Scientist: What surface does this antibody Fv cover on its target, a bacterial RelE/ParE family toxin?

The target sequence is: MIYQVKITPFANRASKKFSPEVKKAAKAALKELAKNPYLGKELQAELSGFWSYKFLRYRIIFKADTQKKAVIVWAVGHRRDIYEAFGGHLLSLSSED

The starting heavy and light chains are: VH: QVQLQESGPGLVKPSETLSLTCTVSGFSIRSTIIHWVRQAPGKGLEWLGVIDSSRQTDYNTPFTSRLTISVDTSKNQFSLKLSSVTAADTAVYYCARETFLVFDHWGQGTLVTVSS VL: EIVLTQSPDFQSVTPKEKVTITCRASQSVYFIVHWYQQKPDQSPKLLIKHGTTLASGIPSRFSGSGSGTDFTLTINSLEAEDAATYYCQQALEYPLTFGQGTKLEIK

Modelled complex:
């Protein structure tokens, strides 16, 4: 089953700065999530209910709507940028490096 | 300790340019995303636009011809310019920081009145 | 453009009562709805993020529910300090839009 991928404006802003190599990897990661959103890992605490998918040293932060068959991409970015966006507390504590 | 403070003239004449600044502190400017939102007296909230630290902007459609949002990283300041103002632009103007899709910190707002 | 319609526009409420405010989106916004509280002469303050998550420092009497097009903000056992205007906001797509607001007054 293929999920529709919906990318928020917030996620789209970050991807515009990616190198061609990272953009290609991000597109591949989104195709994998569209096939199976459970490939990610569920986040904890303040981000409970959100999921993270790792590609290279980057993260996709998303939530799946299984009834509407959609993967909603909240954020995508280098691990460090995700860390700074959350003040270095939640995502760094739950990182699977 | 995250702080945002709007400043600018309280009175602007019709047809002139409204110019505001938002001074920020307590967080890294490198990954900062700042939005501008306004509220006409007795009315609801209206999103104006956004800028990030790489100077990428997006504006609400009615304002694309009149609105400029910019950043001066050496001063930790974000700026808004709205040209050709009318009485319909009278509002309290807010800057707000976006973190992970939400406006988690807002400035206190500054009232701008457009009047002859 | 995604229109958010709140109900009611205004409500006068006795302390200790339960208050429910609804927000309806003109199209699905999935889970990307936030709620803000604005007291007279103050800036908006984040209450609920991502439909259901309580923001840091917000009392547990506030809660959010819903997904898709229908969202609800609930205040259990209203306090006098909760007199304010409440706004829902979608962040799924630009332009970012807010509901028209719901004003709560205390009897």
């Amino acid at each position: 089953m293929i999920y529709q991928v919906k990318i928020t404006p917030f996620a789209n802003r970050a991807s515009k700065k990616f190198s061609p190599e990272v953009k290609k990897a991000a597109k591949a990661a989104l195709k994998e999530l569209a096939k199976n959103p459970y490939l990610g890992k569920e986040l904890q605490a303040e981000l409970s209910g959100f999921w993270s998918y790792k590609f290279l040293r980057y993260r996709i932060i998303f939530k799946a709507d299984t009834q509407k068959k959609a993967v909603i991409v909240w954020a995508v970015g280098h691990r460090r940028d995700i860390y700074e966006a959350f003040g270095g507390h939640l995502l760094s504590l739950s990182s699977e490096d | 300790q995250v702080q945002l403070q709007e400043s600018g003239p309280g009175l602007v004449k019709p047809s002139e340019t409204l110019s505001l600044t938002c001074t920020v502190s307590g967080f890294s400017i490198r990954s900062t995303i700042i939005h501008w939102v306004r509220q006409a007296p007795g009315k609801g909230l209206e999103w104006l636009g956004v800028i990030d630290s790489s100077r990428q902007t997006d504006y609400n459609t009615p304002f694309t011809s009149r609105l400029t949002i910019s950043v001066d990283t050496s001063k930790n300041q974000f700026s808004l310019k709205l040209s050709s103002v009318t009485a319909a632009d009278t509002a309290v103007y807010y800057c707000a920081r976006e973190t992970f899709l939400v406006f988690d910190h807002w400035g206190q707002g500054t009232l701008v009145t457009v009047s002859s | 453009e995604i229109v958010l319609t709140q109900s009611p526009d205004f409500q006068s409420v006795t302390p200790k009562e339960k208050v429910t405010i609804t927000c309806r989106a003109s199209q699905s916004v999935y889970f990307i709805v936030h709620w803000y509280q604005q007291k007279p002469d103050q800036s908006p303050k984040l209450l609920i993020k991502h439909g259901t998550t309580l923001a840091s420092g917000i009392p547990s009497r506030f809660s959010g529910s819903g997904s898709g097009t229908d969202f609800t903000l609930t205040i259990n056992s209203l306090e006098a300090e909760d007199a304010a205007t409440y706004y829902c906001q979608q962040a799924l797509e630009y332009p970012l839009t807010f509901g028209q607001g719901t004003k709560l007054e205390i009897k």

Colleague: It covers strands, helices and loops where aromatic side chains lie among charged ones. Every structure and outcome here comes from computation, not measurement. Numbering is sequential along each chain; antibody residues are marked heavy or light, and the rest are the target's.

Scientist: In the first round, does changing heavy serine 54 to aspartate, heavy glutamine 56 to aspartate and light phenylalanine 31 to tryptophan improve binding?

Colleague: Yes, predicted binding improves, and this becomes the baseline, the best design so far. In CDR-H2, heavy Asp54 forms a salt bridge with Lys17, which serine only grazed. Heavy Asp56 keeps the backbone hydrogen bond to Arg13 and adds salt bridges to Arg13 and Lys16. In CDR-L1, light Trp31 retains Lys63 and Trp74 while reaching Ala64 and Asp65. Acids facing a basic helix and a broader ring both plausibly help, though their effects are not separated.

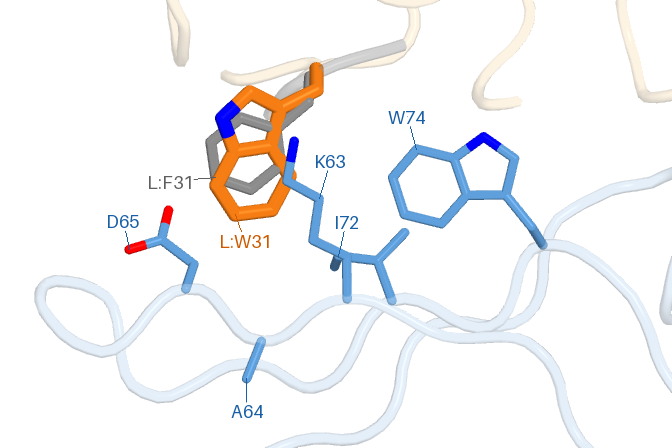
Light phenylalanine 31 to tryptophan, old side chain gray and new orange, with target Lys63, Ala64, Asp65 and Trp74 in blue. In every panel, a dashed line is a polar contact in that particular model; the description keeps to bonds found in a majority of the models.

Scientist: Do heavy aspartate 54 to asparagine, heavy leucine 101 to lysine and light leucine 92 to histidine make a better binder?

Colleague: No, a far worse one is predicted. The antibody cannot be placed reliably, so only the old contacts offer clues. Heavy Asp54 pairs with Lys17, light Leu92 meets Lys6, and heavy Leu101 in CDR-H3 nestles against Thr8, Phe10 and Trp74. Removing a salt bridge and putting a charge among aromatic rings may both hurt.

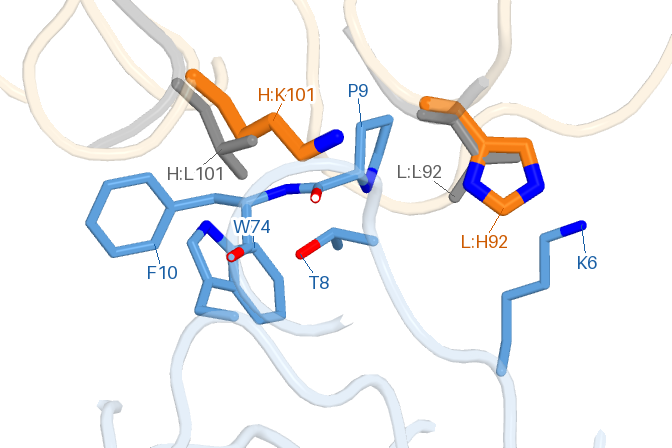
Heavy leucine 101 to lysine and light leucine 92 to histidine, overlaid on the earlier pose near target Lys6, Phe10 and Trp74.

Scientist: Could you check whether heavy isoleucine 29 to valine and heavy serine 31 to arginine give the target a stronger partner?

Colleague: Yes, a stronger partner is expected, and both replacements are kept. In CDR-H1, heavy Arg31 reaches Asp81 for a salt bridge, where serine had no lasting contact. Heavy position 29 has none before or after, so the new charge pair seems the likelier contributor.

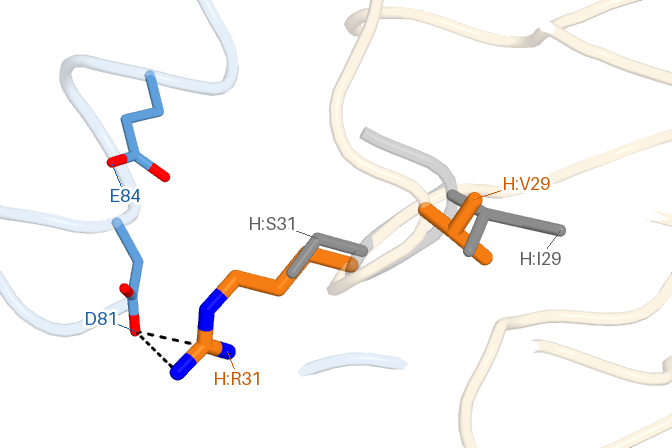
Heavy serine 31 to arginine and isoleucine 29 to valine, with target Asp81 and Glu84.

Scientist: Do light isoleucine 32 to valine and light alanine 91 to serine improve binding?

Colleague: Yes, modelled binding improves, and both join the baseline. Light Val32 rests against Trp74 as isoleucine did. In CDR-L3, light Ser91 brushes Thr8 and Pro9, where alanine brushed only Pro9. These small differences do not explain the gain.

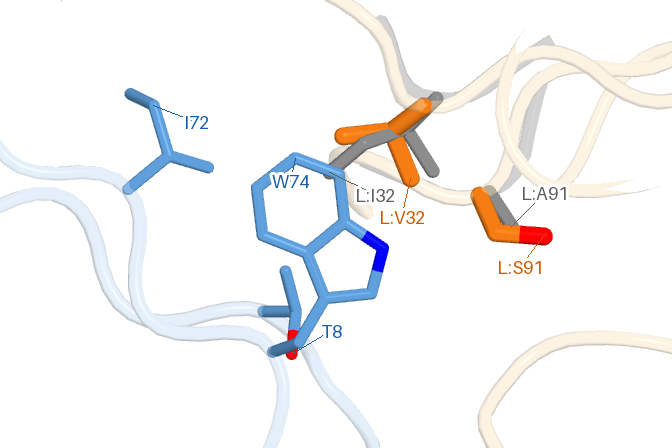
Light isoleucine 32 to valine and alanine 91 to serine, with target Thr8, Ile72 and Trp74.

Scientist: Do heavy threonine 57 to serine and light tyrosine 94 to tryptophan make a better binder?

Colleague: No, a worse one by prediction, so the baseline stands. Heavy position 57 skims Arg13 either way. Light Trp94, in CDR-L3, still covers Pro9 but lacks tyrosine's hydrogen bond to Arg13. That loss may outweigh new contacts of heavy Glu98 with Phe10 and heavy Phe100 with Ile61.

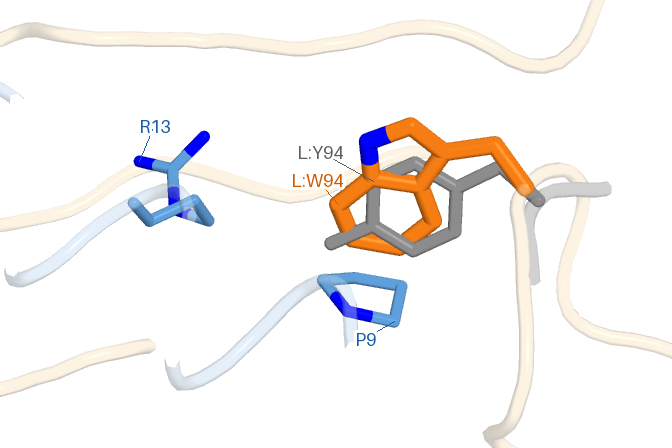
Light tyrosine 94 to tryptophan, with target Pro9 and Arg13.

Scientist: Does the target get a stronger partner from heavy aspartate 58 to glycine, heavy phenylalanine 100 to tyrosine and light histidine 50 to phenylalanine?

Colleague: No, a far weaker one is predicted, with no dependable binding arrangement. In the baseline, heavy Asp58 pairs with Arg13, light His50 in CDR-L2 hydrogen-bonds to Trp74, and heavy Phe100 sits among Phe10, Phe50, Trp74, Ala75 and Phe86. Losing those polar links could be costly, as could burying a hydroxyl in that nonpolar pocket.

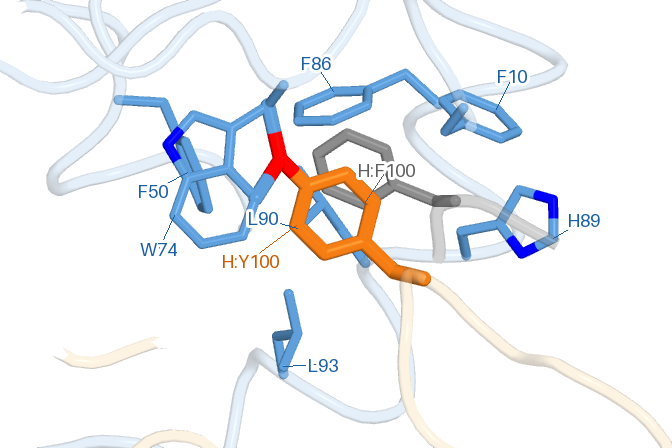
Heavy phenylalanine 100 to tyrosine, with target Phe10, Phe50, Trp74 and Phe86.

Scientist: Do light tryptophan 31 to phenylalanine and light valine 33 to leucine improve binding?

Colleague: No, they make computed binding worse. Light Phe31 keeps Lys63, Asp65 and Trp74 but loses Ala64, while light His50 gains packing against Trp74. Light position 33 makes no consistent contact either way. The smaller ring may matter, although an indirect effect of the leucine remains possible.

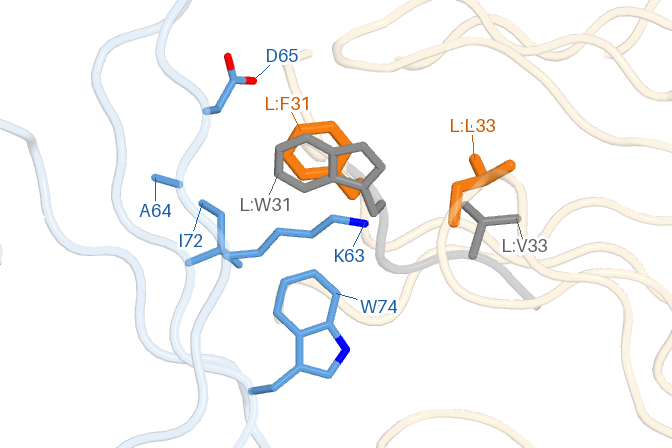
Light tryptophan 31 to phenylalanine and valine 33 to leucine, with target Lys63, Ala64, Asp65 and Trp74.

Scientist: Do light histidine 50 to isoleucine and light leucine 92 to tryptophan make a better binder?

Colleague: No, a much worse one is expected. Light Ile50 lies against Phe50 and Trp74 but cannot supply histidine's hydrogen bond. Light Trp92 presses on Lys6 and Ile72, where leucine only skirted the surface. Its bulk may disturb CDR-L1: light Ser28 loses Lys68, light Tyr30 loses Lys6, and light Trp31 trades Trp74 for Ile72.

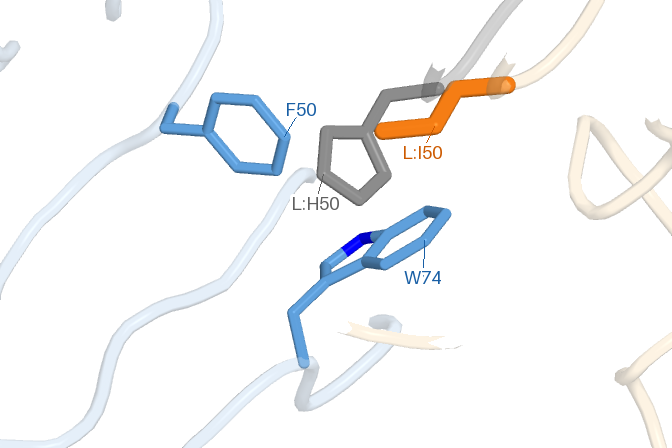
Light histidine 50 to isoleucine, with target Phe50 and Trp74.

Scientist: Could you check whether heavy arginine 30 to valine, heavy aspartate 56 to tyrosine and light tyrosine 94 to phenylalanine give a stronger partner?

Colleague: No, a much weaker one in the prediction. Heavy position 30 has no stable contact to lose, but heavy Tyr56 gives up aspartate's links to Arg13 and Lys17. Light Phe94 keeps Pro9 without the hydroxyl that bonds Arg13. Heavy Asp52 and Asp58 also release Arg13, and although heavy Glu98 pairs with it instead, that apparently cannot replace the network.

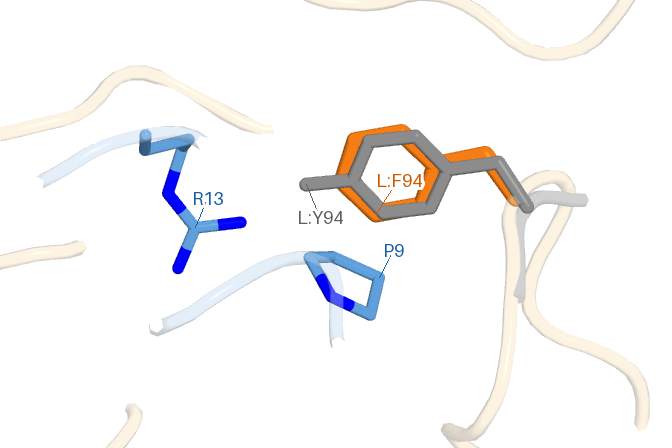
Light tyrosine 94 to phenylalanine, with target Pro9 and Arg13.

Scientist: Do light tryptophan 31 to phenylalanine and light tyrosine 94 to aspartate improve binding?

Colleague: No, predicted binding is far worse. Light Phe31 exchanges Ala64 for Ile72. Light Asp94 stays on Pro9 but, despite its charge, does not bond Arg13. That arginine gains heavy Glu98 while losing its bonds to heavy Asp52 and Asp56, and heavy Phe100 trades Phe10 for Ile61. An acid seemingly needs suitable reach and geometry too.

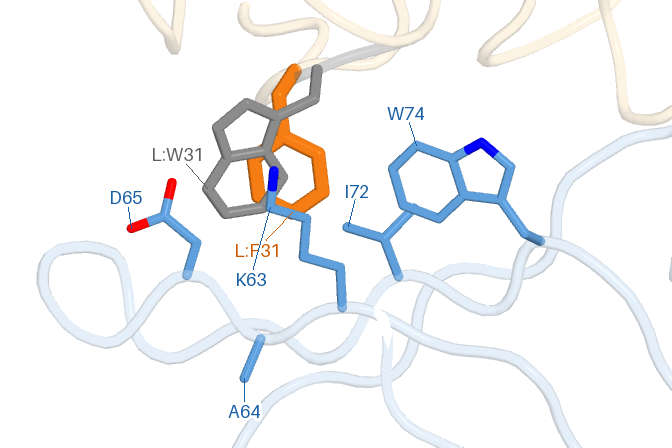
Light tryptophan 31 to phenylalanine, with target Lys63, Asp65, Ile72 and Trp74.

Scientist: Do heavy serine 28 to proline, heavy arginine 31 to lysine and light histidine 50 to isoleucine make a better binder?

Colleague: No, a worse one as modelled. Heavy position 28 stays without a firm contact. Heavy Lys31 merely grazes Asp81 and Glu84, suggesting that arginine's longer, forked side chain suits the salt bridge better. Light Ile50 keeps Phe50 but drops the Trp74 hydrogen bond. Heavy Phe100 also loses Phe50 and Ala75 while gaining Ala85, so several causes are possible.

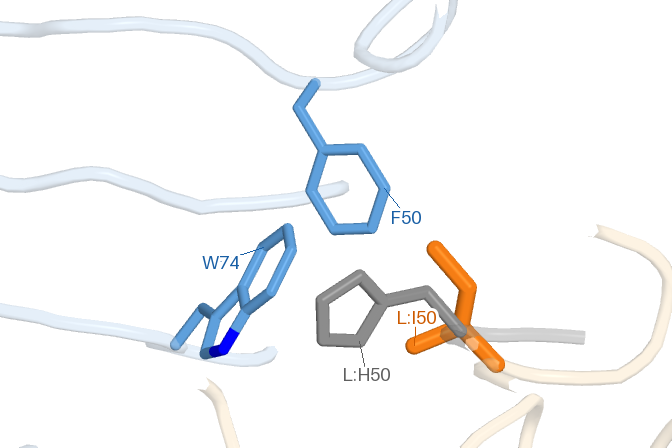
Light histidine 50 to isoleucine, beside target Phe50 and Trp74.

Scientist: Does the target get a stronger partner from heavy valine 50 to arginine and light tyrosine 30 to isoleucine?

Colleague: No, a far weaker one is expected, and its placement is uncertain. Heavy Val50 lies against Arg13, so arginine there could bring crowding and repulsion. Light Tyr30 spans Lys6, Asp65, Lys68, Ala70 and Ile72, a patch isoleucine probably cannot cover.

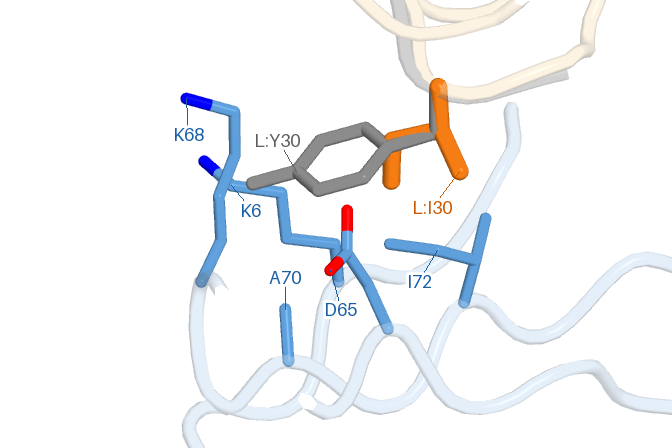
Light tyrosine 30 to isoleucine, overlaid on the earlier pose near target Lys6, Asp65, Lys68 and Ile72.

Scientist: Do heavy isoleucine 33 to tryptophan and light tyrosine 94 to arginine improve binding?

Colleague: No, computed binding is much worse. Heavy Trp33 keeps isoleucine's contact with Phe10 and extends to Arg13. Light Arg94 retains Pro9 but replaces the hydrogen bond to Arg13 with a nearby positive charge. Heavy Asp56 and Asp58 lose their bonds to Arg13, perhaps through repulsion or crowding around it.

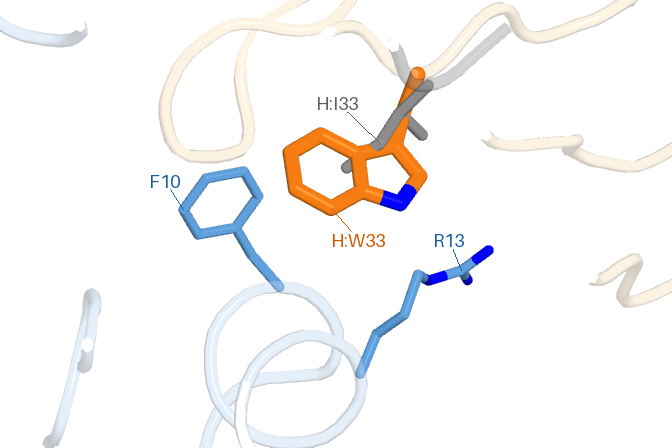
Heavy isoleucine 33 to tryptophan, with target Phe10 and Arg13.

Scientist: Do light tryptophan 31 to phenylalanine and light threonine 53 to glutamate make a better binder?

Colleague: No, a worse one is predicted. Light Phe31 loses Ala64 and Asp65, consistent with earlier rounds that suggest a preference for the larger ring. Light position 53, in CDR-L2, only brushes Glu46 either way, though bringing two acids together could add a penalty.

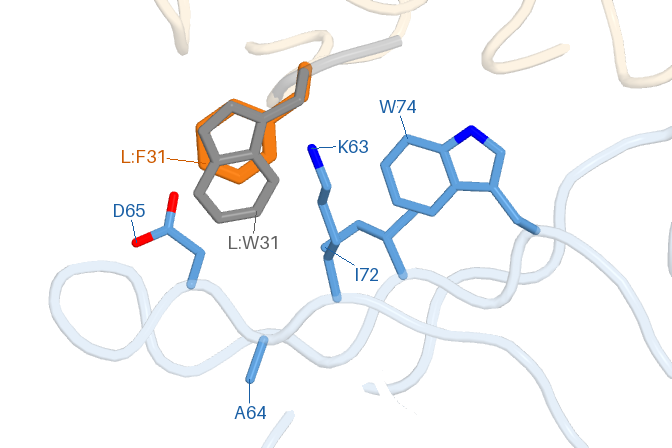
Light tryptophan 31 to phenylalanine, beside target Lys63, Ala64, Asp65 and Trp74.

Scientist: Could you check whether heavy arginine 30 to glutamine and light serine 91 to phenylalanine give a stronger partner?

Colleague: No, a roughly equivalent one is predicted, so the baseline stays. Heavy position 30 has no persistent contact in either form. Light Phe91 grazes Pro9, where serine also grazed Thr8, and heavy Phe100 gains Ile61. Both replaced positions appear peripheral.

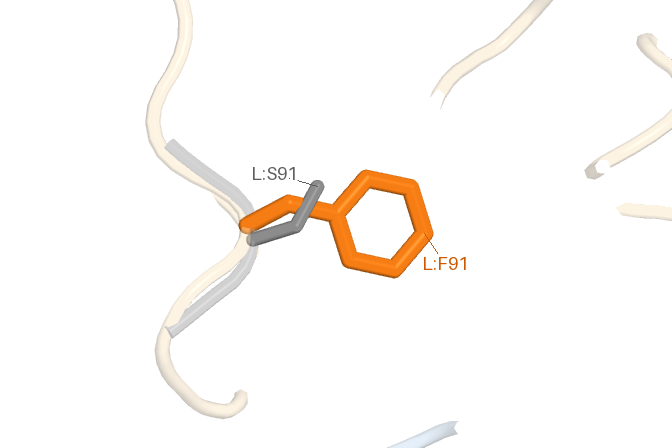
Light serine 91 to phenylalanine, with no target residue near enough to draw.

Scientist: Which design is best overall?

Colleague: The baseline from round four, predicted to bind far better than the start. It carries heavy Val29, Arg31, Asp54 and Asp56, with light Trp31, Val32 and Ser91.

Its sequences are: VH: QVQLQESGPGLVKPSETLSLTCTVSGFSVRRTIIHWVRQAPGKGLEWLGVIDSDRDTDYNTPFTSRLTISVDTSKNQFSLKLSSVTAADTAVYYCARETFLVFDHWGQGTLVTVSS VL: EIVLTQSPDFQSVTPKEKVTITCRASQSVYWVVHWYQQKPDQSPKLLIKHGTTLASGIPSRFSGSGSGTDFTLTINSLEAEDAATYYCQQSLEYPLTFGQGTKLEIK

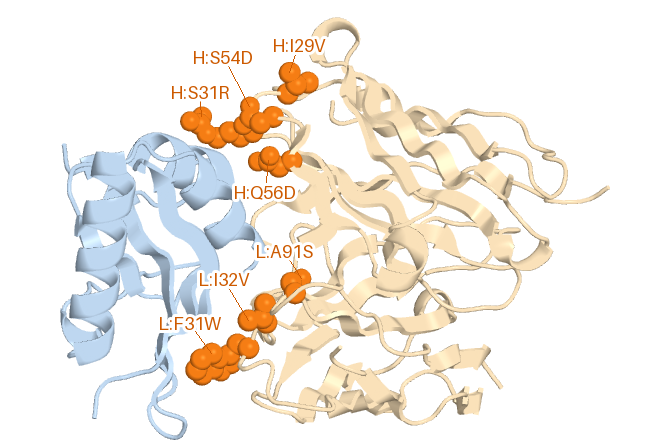
The whole final complex, target pale blue and antibody pale orange, with side chains that differ from the start as orange spheres.

Scientist: What does this target want from a binder?

Colleague: Since replacements come in groups, individual preferences are inferences. The predictions favor aspartates at heavy positions 52, 54, 56 and 58 around Arg13 and Lys17, light Tyr94 hydrogen-bonding Arg13, and heavy Arg31 pairing with Asp81. They favor nonpolar heavy Phe100 and Leu101 against Phe10 and Trp74, a hydrogen bond from light His50 to Trp74, and the broad rings of light Tyr30 and Trp31 across the strands. They disfavor positive charge or extra bulk beside Arg13, charged or polar replacements at heavy positions 100 and 101, smaller side chains at light positions 30 and 31, and giving up the hydrogen bonds at light positions 50 and 94.